The starting design is a miniprotein of 86 residues that lays its third strand along a loop of its target, a DUF6624 domain-containing protein from Streptosporangiaceae. All structures and binding effects described here are computed, not measured.

Target: MADDELRAELLKRMKVDQDIREPADEPLNQERMAEWKNLERDNTAWLRSMVVMRGWPLSSQVGEDGALAAWLLAQHADASPEIQCEFHRALSGAVARNETKPAHLAYLEDRVRVNSGRPQLYGTQFFNEVAASDHTR

Starting design: MIENSEPINEDELPELIALLRESLEEYLEDEDDSVEIEYDEDTKTLNIEIIKNGKILSARVDLSSPKNAPLFFLFAKFISKEILFR

Predicted complex (target, then binder):
């Protein structure tokens, strides 16, 4: 069943998330880093609320672009490892139903593993050794 | 669910690693860029270090699982593009 409001919210949050992460001429400062952390926290809490109340956003409900956005918000929930694991479990169910791409699960699996100090399965996550634990994807 | 059908034969690893190195090096144009790949036989872990544009990027990959190790090498070409051009 289509859910145009959920799709629109997912796309809006993805755009804001991507805009703050896009390289720019201006360097990151303490104010922008605080904005980044606030954005991550708000997106994580919002997505968790949606997943708890309505289940993982399915491509049949929110389109392929909405499904991509949902995965991206989960991928970037790095400050909340336990919630990111909840997202991983819910996403696994959506993949099993062919309601999101298997690549989304591979990326999120690796992200969860790196965040817990475990070796990856698919090699999708690289981090900057000079600025250790700086994962840009 | 993502699955693989068979574990990697360790006799095949040197060739698979060479192919991975070639794939990653395709995207490295500076003479100071490099790829270092090491396999730890005891932990069955592949350690990848890429130097690109003065940055050191690293990943540690578990090749011990029959579920995932062949899938890593299957994705290697696509992953190298994501790593180097995002």
């Amino acid at each position: 069943m289509a859910d145009d409001e959920l799709r629109a919210e997912l796309l809006k949050r993805m755009k804001v998330d991507q805009d703050i992460r896009e390289p720019a001429d201006e360097p990151l400062n303490q104010e922008r880093m605080a904005e980044w952390k606030n954005l991550e926290r708000d997106n994580t809490a919002w997505l968790r609320s949606m997943v708890v109340m309505r289940g993982w956003p399915l491509s049949s409900q929110v389109g392929e672009d909405g499904a991509l956005a949902a995965w991206l918000l989960a991928q970037h929930a790095d400050a909340s490892p336990e919630i990111q694991c909840e997202f991983h479990r819910a996403l696994s169910g959506a993949v099993a139903r062919n309601e999101t791409k298997p690549a989304h699960l591979a990326y999120l699996e690796d992200r969860v593993r790196v965040n817990s100090g475990r070796p990856q399965l698919y090699g999708t996550q690289f981090f900057n050794e000079v600025a250790a634990s700086d994962h840009t994807r | 669910m993502i699955e693989n059908s068979e574990p990697i034969n360790e006799d095949e690893l040197p060739e698979l690693i060479a192919l991975l190195r070639e794939s990653l090096e395709e995207y490295l144009e500076d003479e100071d860029d490099s790829v270092e790949i090491e396999y730890d036989e005891d932990t069955k872990t592949l350690n990848i270090e890429i130097i690109k544009n003065g940055k050191i990027l690293s990943a540690r990959v578990d090749l011990s699982s029959p579920k995932n190790a062949p899938l890593f090498f299957l994705f290697a070409k696509f992953i190298s593009k994501e790593i180097l051009f995002r």

Binder residues 56, 58, 60 and 62 form backbone hydrogen bonds with the target's Glu129, Phe127 and Gln120. The binder's Ile48, Ile50, Leu57, Ala59 and Ile83 gather around target Phe126, while its second helix rests against target Leu121, Tyr122 and Gly123. This design is the first lead.

## Variant 1: R60Y and V61M

Problem: Could R60Y with V61M weaken the interaction?

Solution: Yes, it likely weakens it greatly. In the lead, binder Arg60 lies against target Pro119 and bonds to Gln120 through its backbone, while Val61 grazes the same loop. The variant finds no reliable placement. Crowding may be responsible, but neither replacement can be singled out.

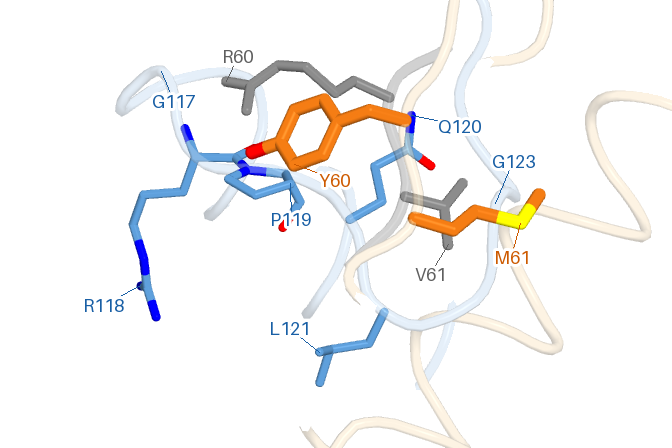
R60Y and V61M overlaid on the earlier pose near target Pro119, Gln120 and Leu121, with old side chains gray, new ones orange and target residues blue. Here and below, any dashes link polar atoms that lie close in one sampled model; the text counts only contacts that most of the models share.

## Variant 2: L13V

Problem: Would ordering L13V give me a better binder?

Solution: No, the prediction is an equivalent binder. Neither leucine nor the smaller valine at this first-helix position makes lasting contact with the target. The lead keeps Leu13.

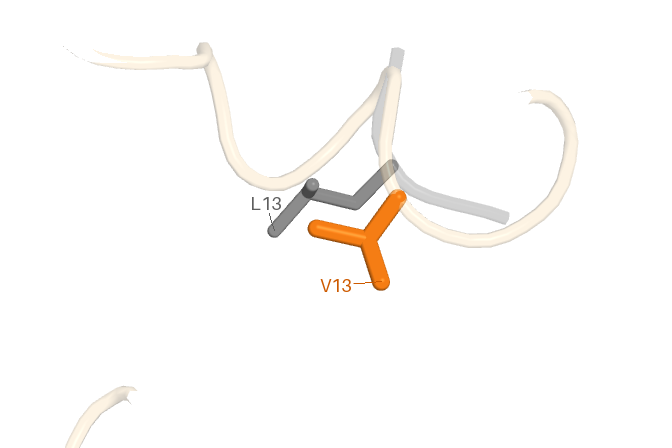
L13V, with no target residue close enough to draw.

## Variant 3: L57I and E82R

Problem: True or false: L57I with E82R would outperform the current lead.

Solution: False, it is expected to underperform. Binder Leu57 sits against target Phe126 and Asn128, and Glu82, in a loop, brushes target Tyr107. With the branching moved at one site and the charge reversed at the other, the docking becomes uncertain. Either could be responsible.

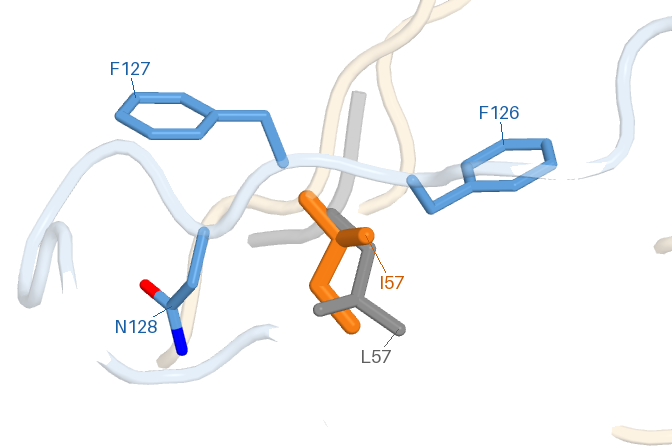
L57I beside target Phe126, Phe127 and Asn128.

## Variant 4: D62V

Problem: Does the D62V variant lose affinity?

Solution: No, predicted affinity is about preserved. Like aspartate, valine touches target Pro119 and keeps the backbone bond to Gln120, which needs no particular side chain. Neighbouring binder Val61 gains contact with Gln120, without evident benefit. Asp62 stays.

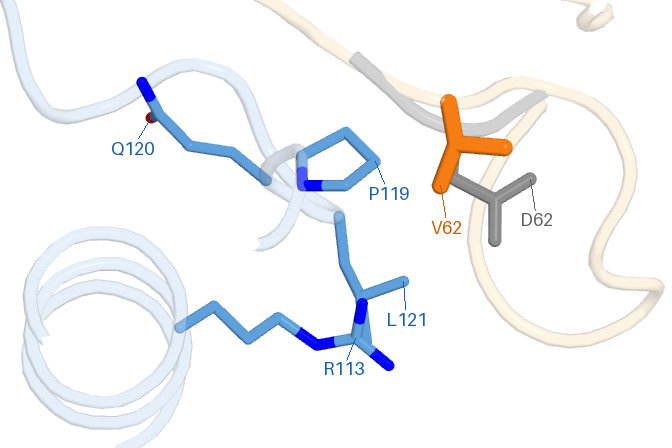
D62V near target Arg113, Pro119 and Gln120.

## Variant 5: D62N

Problem: Quick check on D62N: gain, loss, or wash?

Solution: A large predicted loss. No dependable pose remains to show the contacts with target Pro119 and Gln120. Losing the charge is an insufficient explanation, since valine is also neutral, and the contacts offer no other.

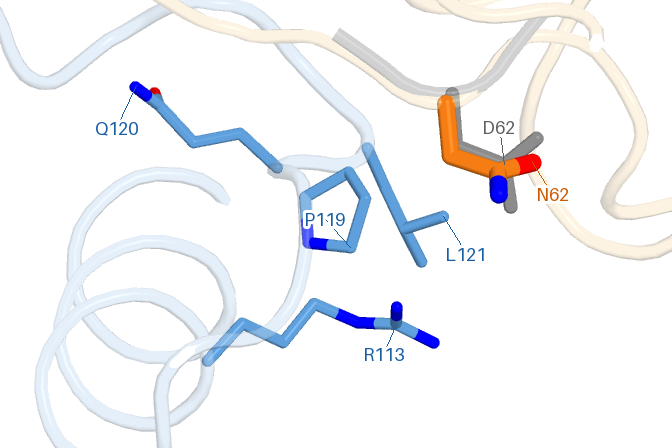
D62N near target Arg113, Pro119 and Gln120.

## Variant 6: R60T

Problem: Could R60T weaken the interaction?

Solution: Yes, it likely does, and the binder's position becomes unclear. Arginine's long side chain lies against target Pro119. Threonine is shorter and the earlier tyrosine more rigid, so perhaps neither reproduces that fit.

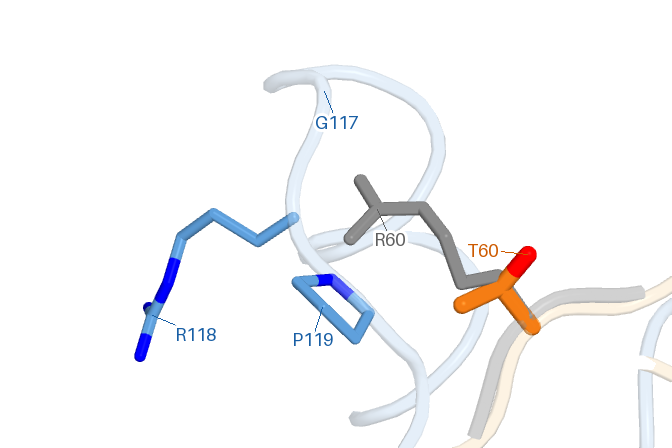
R60T beside target Gly117, Arg118 and Pro119.

## Variant 7: A59I and N68V

Problem: Would A59I with N68V give me a better binder?

Solution: No, a much worse one is predicted, with no settled pose. Binder Ala59 meets target Phe126, and Asn68, in the second helix, meets Leu121. Isoleucine may be too bulky, or valine may suit the helix poorly. This pair cannot separate the two.

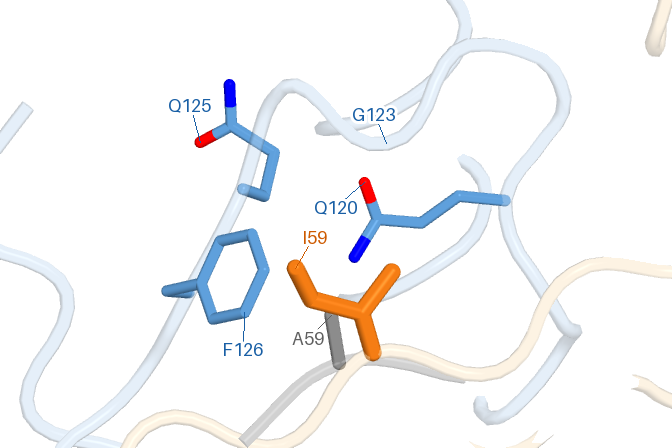
A59I overlaid on the earlier pose near target Gly123, Gln125 and Phe126.

## Variant 8: I56R and I79H

Problem: True or false: I56R with I79H would outperform the current lead.

Solution: True, it is predicted to do better. Binder Arg56 touches target Glu129 as isoleucine did, although the backbone bond is absent here. Ile79, in the second helix, only skimmed target residues 122 to 124, and His79 has no stable contact. Attraction between arginine and glutamate is plausible, but neither replacement is tested alone. Both carry forward.

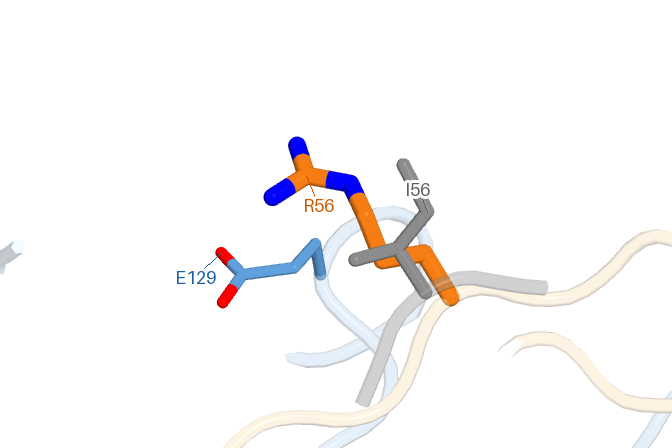
I56R beside target Glu129.

## Variant 9: V61T and F73L

Problem: Does the V61T and F73L variant lose affinity?

Solution: Yes, predicted affinity falls sharply, and no convincing complex emerges. Threonine adds a hydroxyl where binder Val61 lightly meets target Pro119, Gln120, Leu121 and Gly123. Phe73 makes no lasting target contact but might support the second helix. The cause remains open.

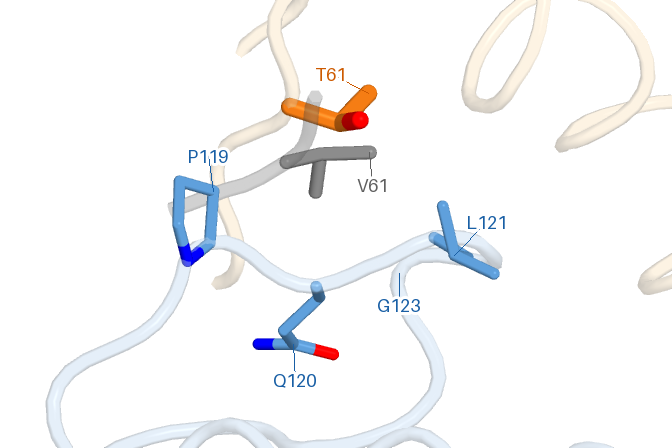
V61T near target Pro119, Gln120, Leu121 and Gly123.

## Variant 10: V61A

Problem: V61A: gain, loss, or wash?

Solution: A predicted gain. The binder shifts, and Ala61 now sits against target Tyr122. Binder Ala59 reaches target Gly123, Asn68 reaches Tyr122 and Leu74 reaches Pro102, while Arg60 gives up Pro119 and its bond to Gln120. A smaller side chain probably lets the binder settle more snugly, consistent with methionine and threonine faring poorly in their pairs. This becomes the current lead.

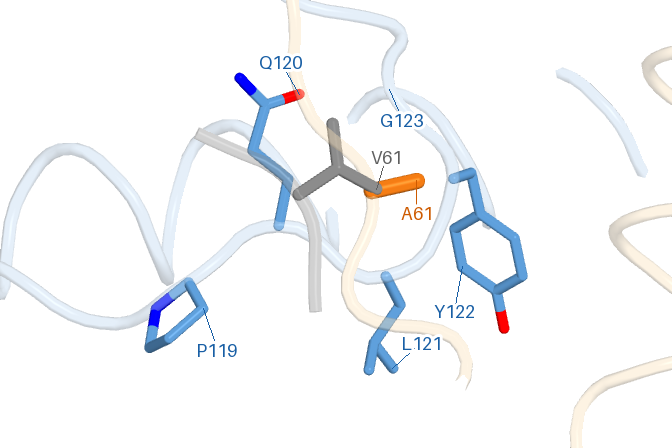
V61A near target Gln120, Leu121, Tyr122 and Gly123.

## Variant 11: I48N and A59H

Problem: Could I48N with A59H weaken the interaction?

Solution: Yes, probably severely, with no trustworthy pose left. Binder Ile48, on the second strand, and Ala59 both touch target Phe126, and Ala59 also meets Gly123. Polar asparagine and bulky histidine could each spoil this nonpolar cluster.

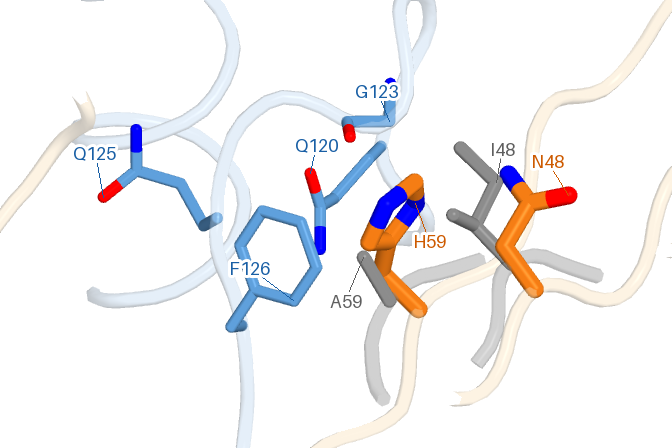
A59H and I48N near target Gly123, Gln125 and Phe126.

## Variant 12: A59I and F72Q

Problem: Would ordering A59I with F72Q improve on what I have?

Solution: No, it is expected to bind far worse and has no clear placement. Glutamine removes the binder ring that rests on target Tyr122, and isoleucine adds bulk beside target Gly123 and Phe126. Every enlargement of Ala59 has fared badly, suggesting tight space, though always alongside another replacement.

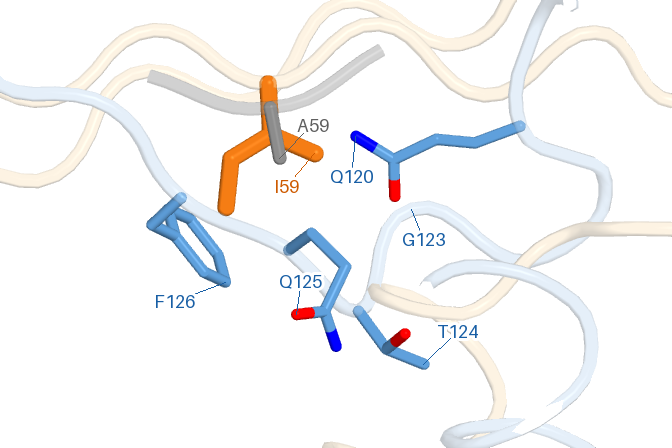
A59I overlaid on the earlier pose near target Gly123, Thr124 and Phe126.

## Variant 13: F85N

Problem: True or false: F85N would outperform the current lead.

Solution: False, it should fall far behind. In the lead, Phe85 in the binder's tail lies against target Phe126. With asparagine the docking is unresolved, probably because a small polar group cannot replace that ring-to-ring contact.

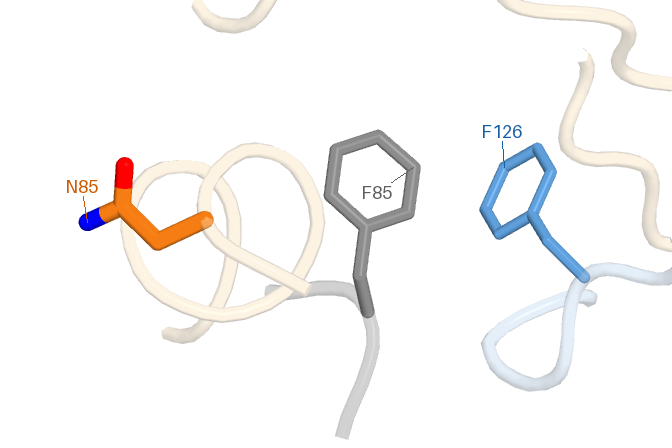
F85N beside target Phe126.

## Variant 14: L71K

Problem: Does the L71K variant lose affinity?

Solution: No, predicted affinity rises greatly. Leu71, in the binder's second helix, touches target Pro102 and Tyr122, whereas lysine keeps only Tyr122. Binder Asp62 gains contact with target Pro119, Phe75 with Tyr122 and His79 with Pro102, while Asn68 leaves Tyr122 and Leu74 leaves Pro102. Lysine's carbon chain can lie along the ring, and its charge may suit nearby target Glu109, though no salt bridge is established. Lys71 joins the lead.

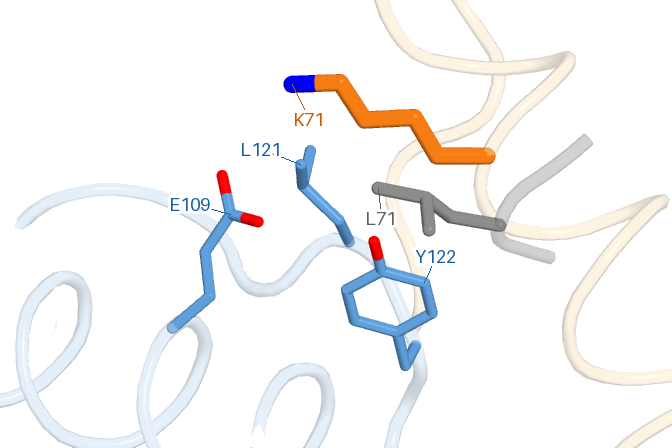
L71K, with the old binder overlaid on the new pose, near target Glu109, Leu121 and Tyr122.

## Variant 15: F75M and H79Y

Problem: F75M with H79Y: gain, loss, or wash?

Solution: A large computed loss. Binder Phe75 spans target Ala103, Ala106, Tyr122 and Thr124, but methionine keeps only the last two. Tyr79 loses histidine's contact with target Pro102 and merely grazes Tyr107 and Gly123. Both changes seem to loosen the helix's hold, and new contacts from binder Leu84 to target Phe126 and from Arg86 to Gln75 do not compensate.

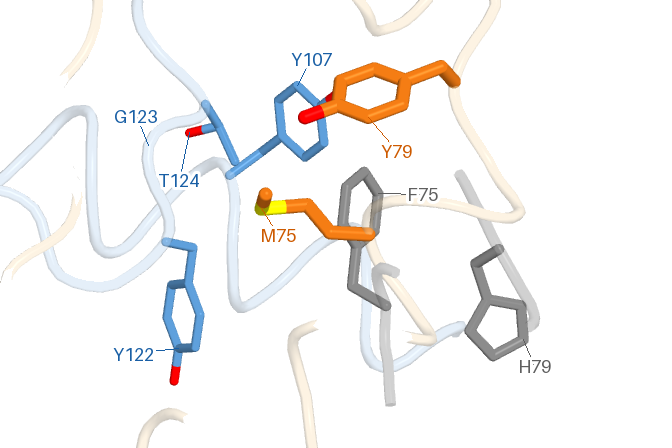
F75M and H79Y, with the old binder overlaid on the new pose, near target Tyr107, Tyr122 and Thr124.

## Variant 16: K77E

Problem: Could K77E weaken the interaction?

Solution: Yes, it likely does. Neither side chain at this second-helix position steadily touches the target, yet the binder moves. Its Phe78 gains target Ala103, but Asn68 loses Leu121, and Lys71 and Phe72 both lose Tyr122. The charge reversal presumably acts indirectly.

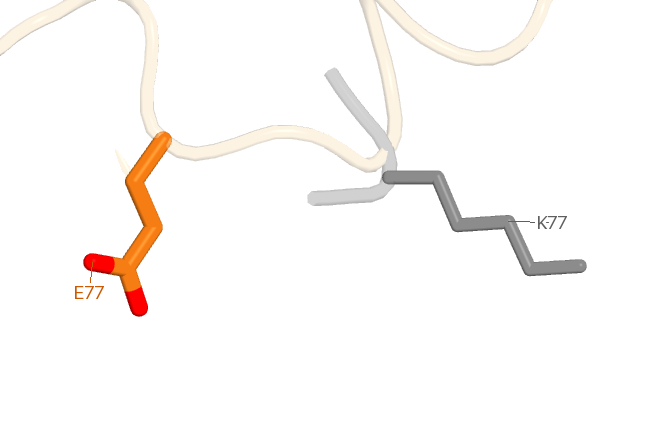
K77E, with the old binder overlaid on the new pose and no target residue close enough to draw.

## What the target wants

The best design overall is variant 14, carrying I56R, V61A, L71K and I79H. It is predicted to bind far better than the start, with a confidently modelled interface.

Final design: MIENSEPINEDELPELIALLRESLEEYLEDEDDSVEIEYDEDTKTLNIEIIKNGKRLSARADLSSPKNAPKFFLFAKFHSKEILFR

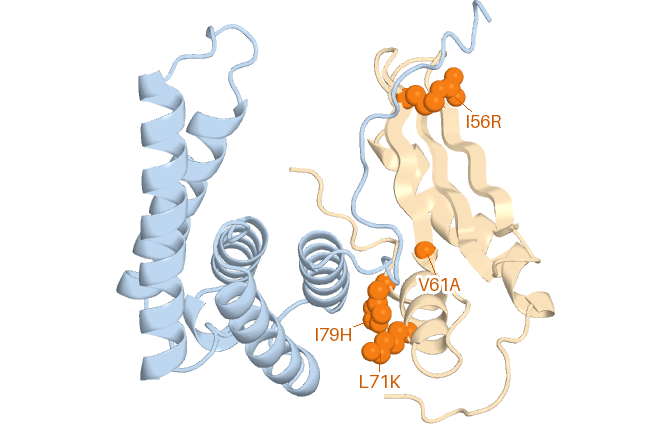
The final complex, with the target pale blue, the binder pale orange and side chains that differ from the start as orange spheres.

The predictions favor a binder strand paired with the target's loop, with Arg56, Ser58 and Asp62 making backbone bonds to target Glu129, Phe127 and Gln120 in the final model. Target Phe126 appears to want nonpolar neighbours, supplied by binder Ile48, Ile50 and Leu57. Small side chains are favored at binder positions 59 and 61, with direct evidence only for 61.

Target Tyr122 is the other centre, met by binder Ala61, the long, positive Lys71 and the rings of Phe72 and Phe75. Phe75 and His79 extend the interface onto the target helix bearing Pro102, Ala103 and Ala106.

The predictions argue against binder threonine at 60, asparagine at 62 or 85, and glutamate at 77. Less certainly, since the evidence comes from pairs, they discourage adding bulk at 59 or giving up the rings at 72 and 75.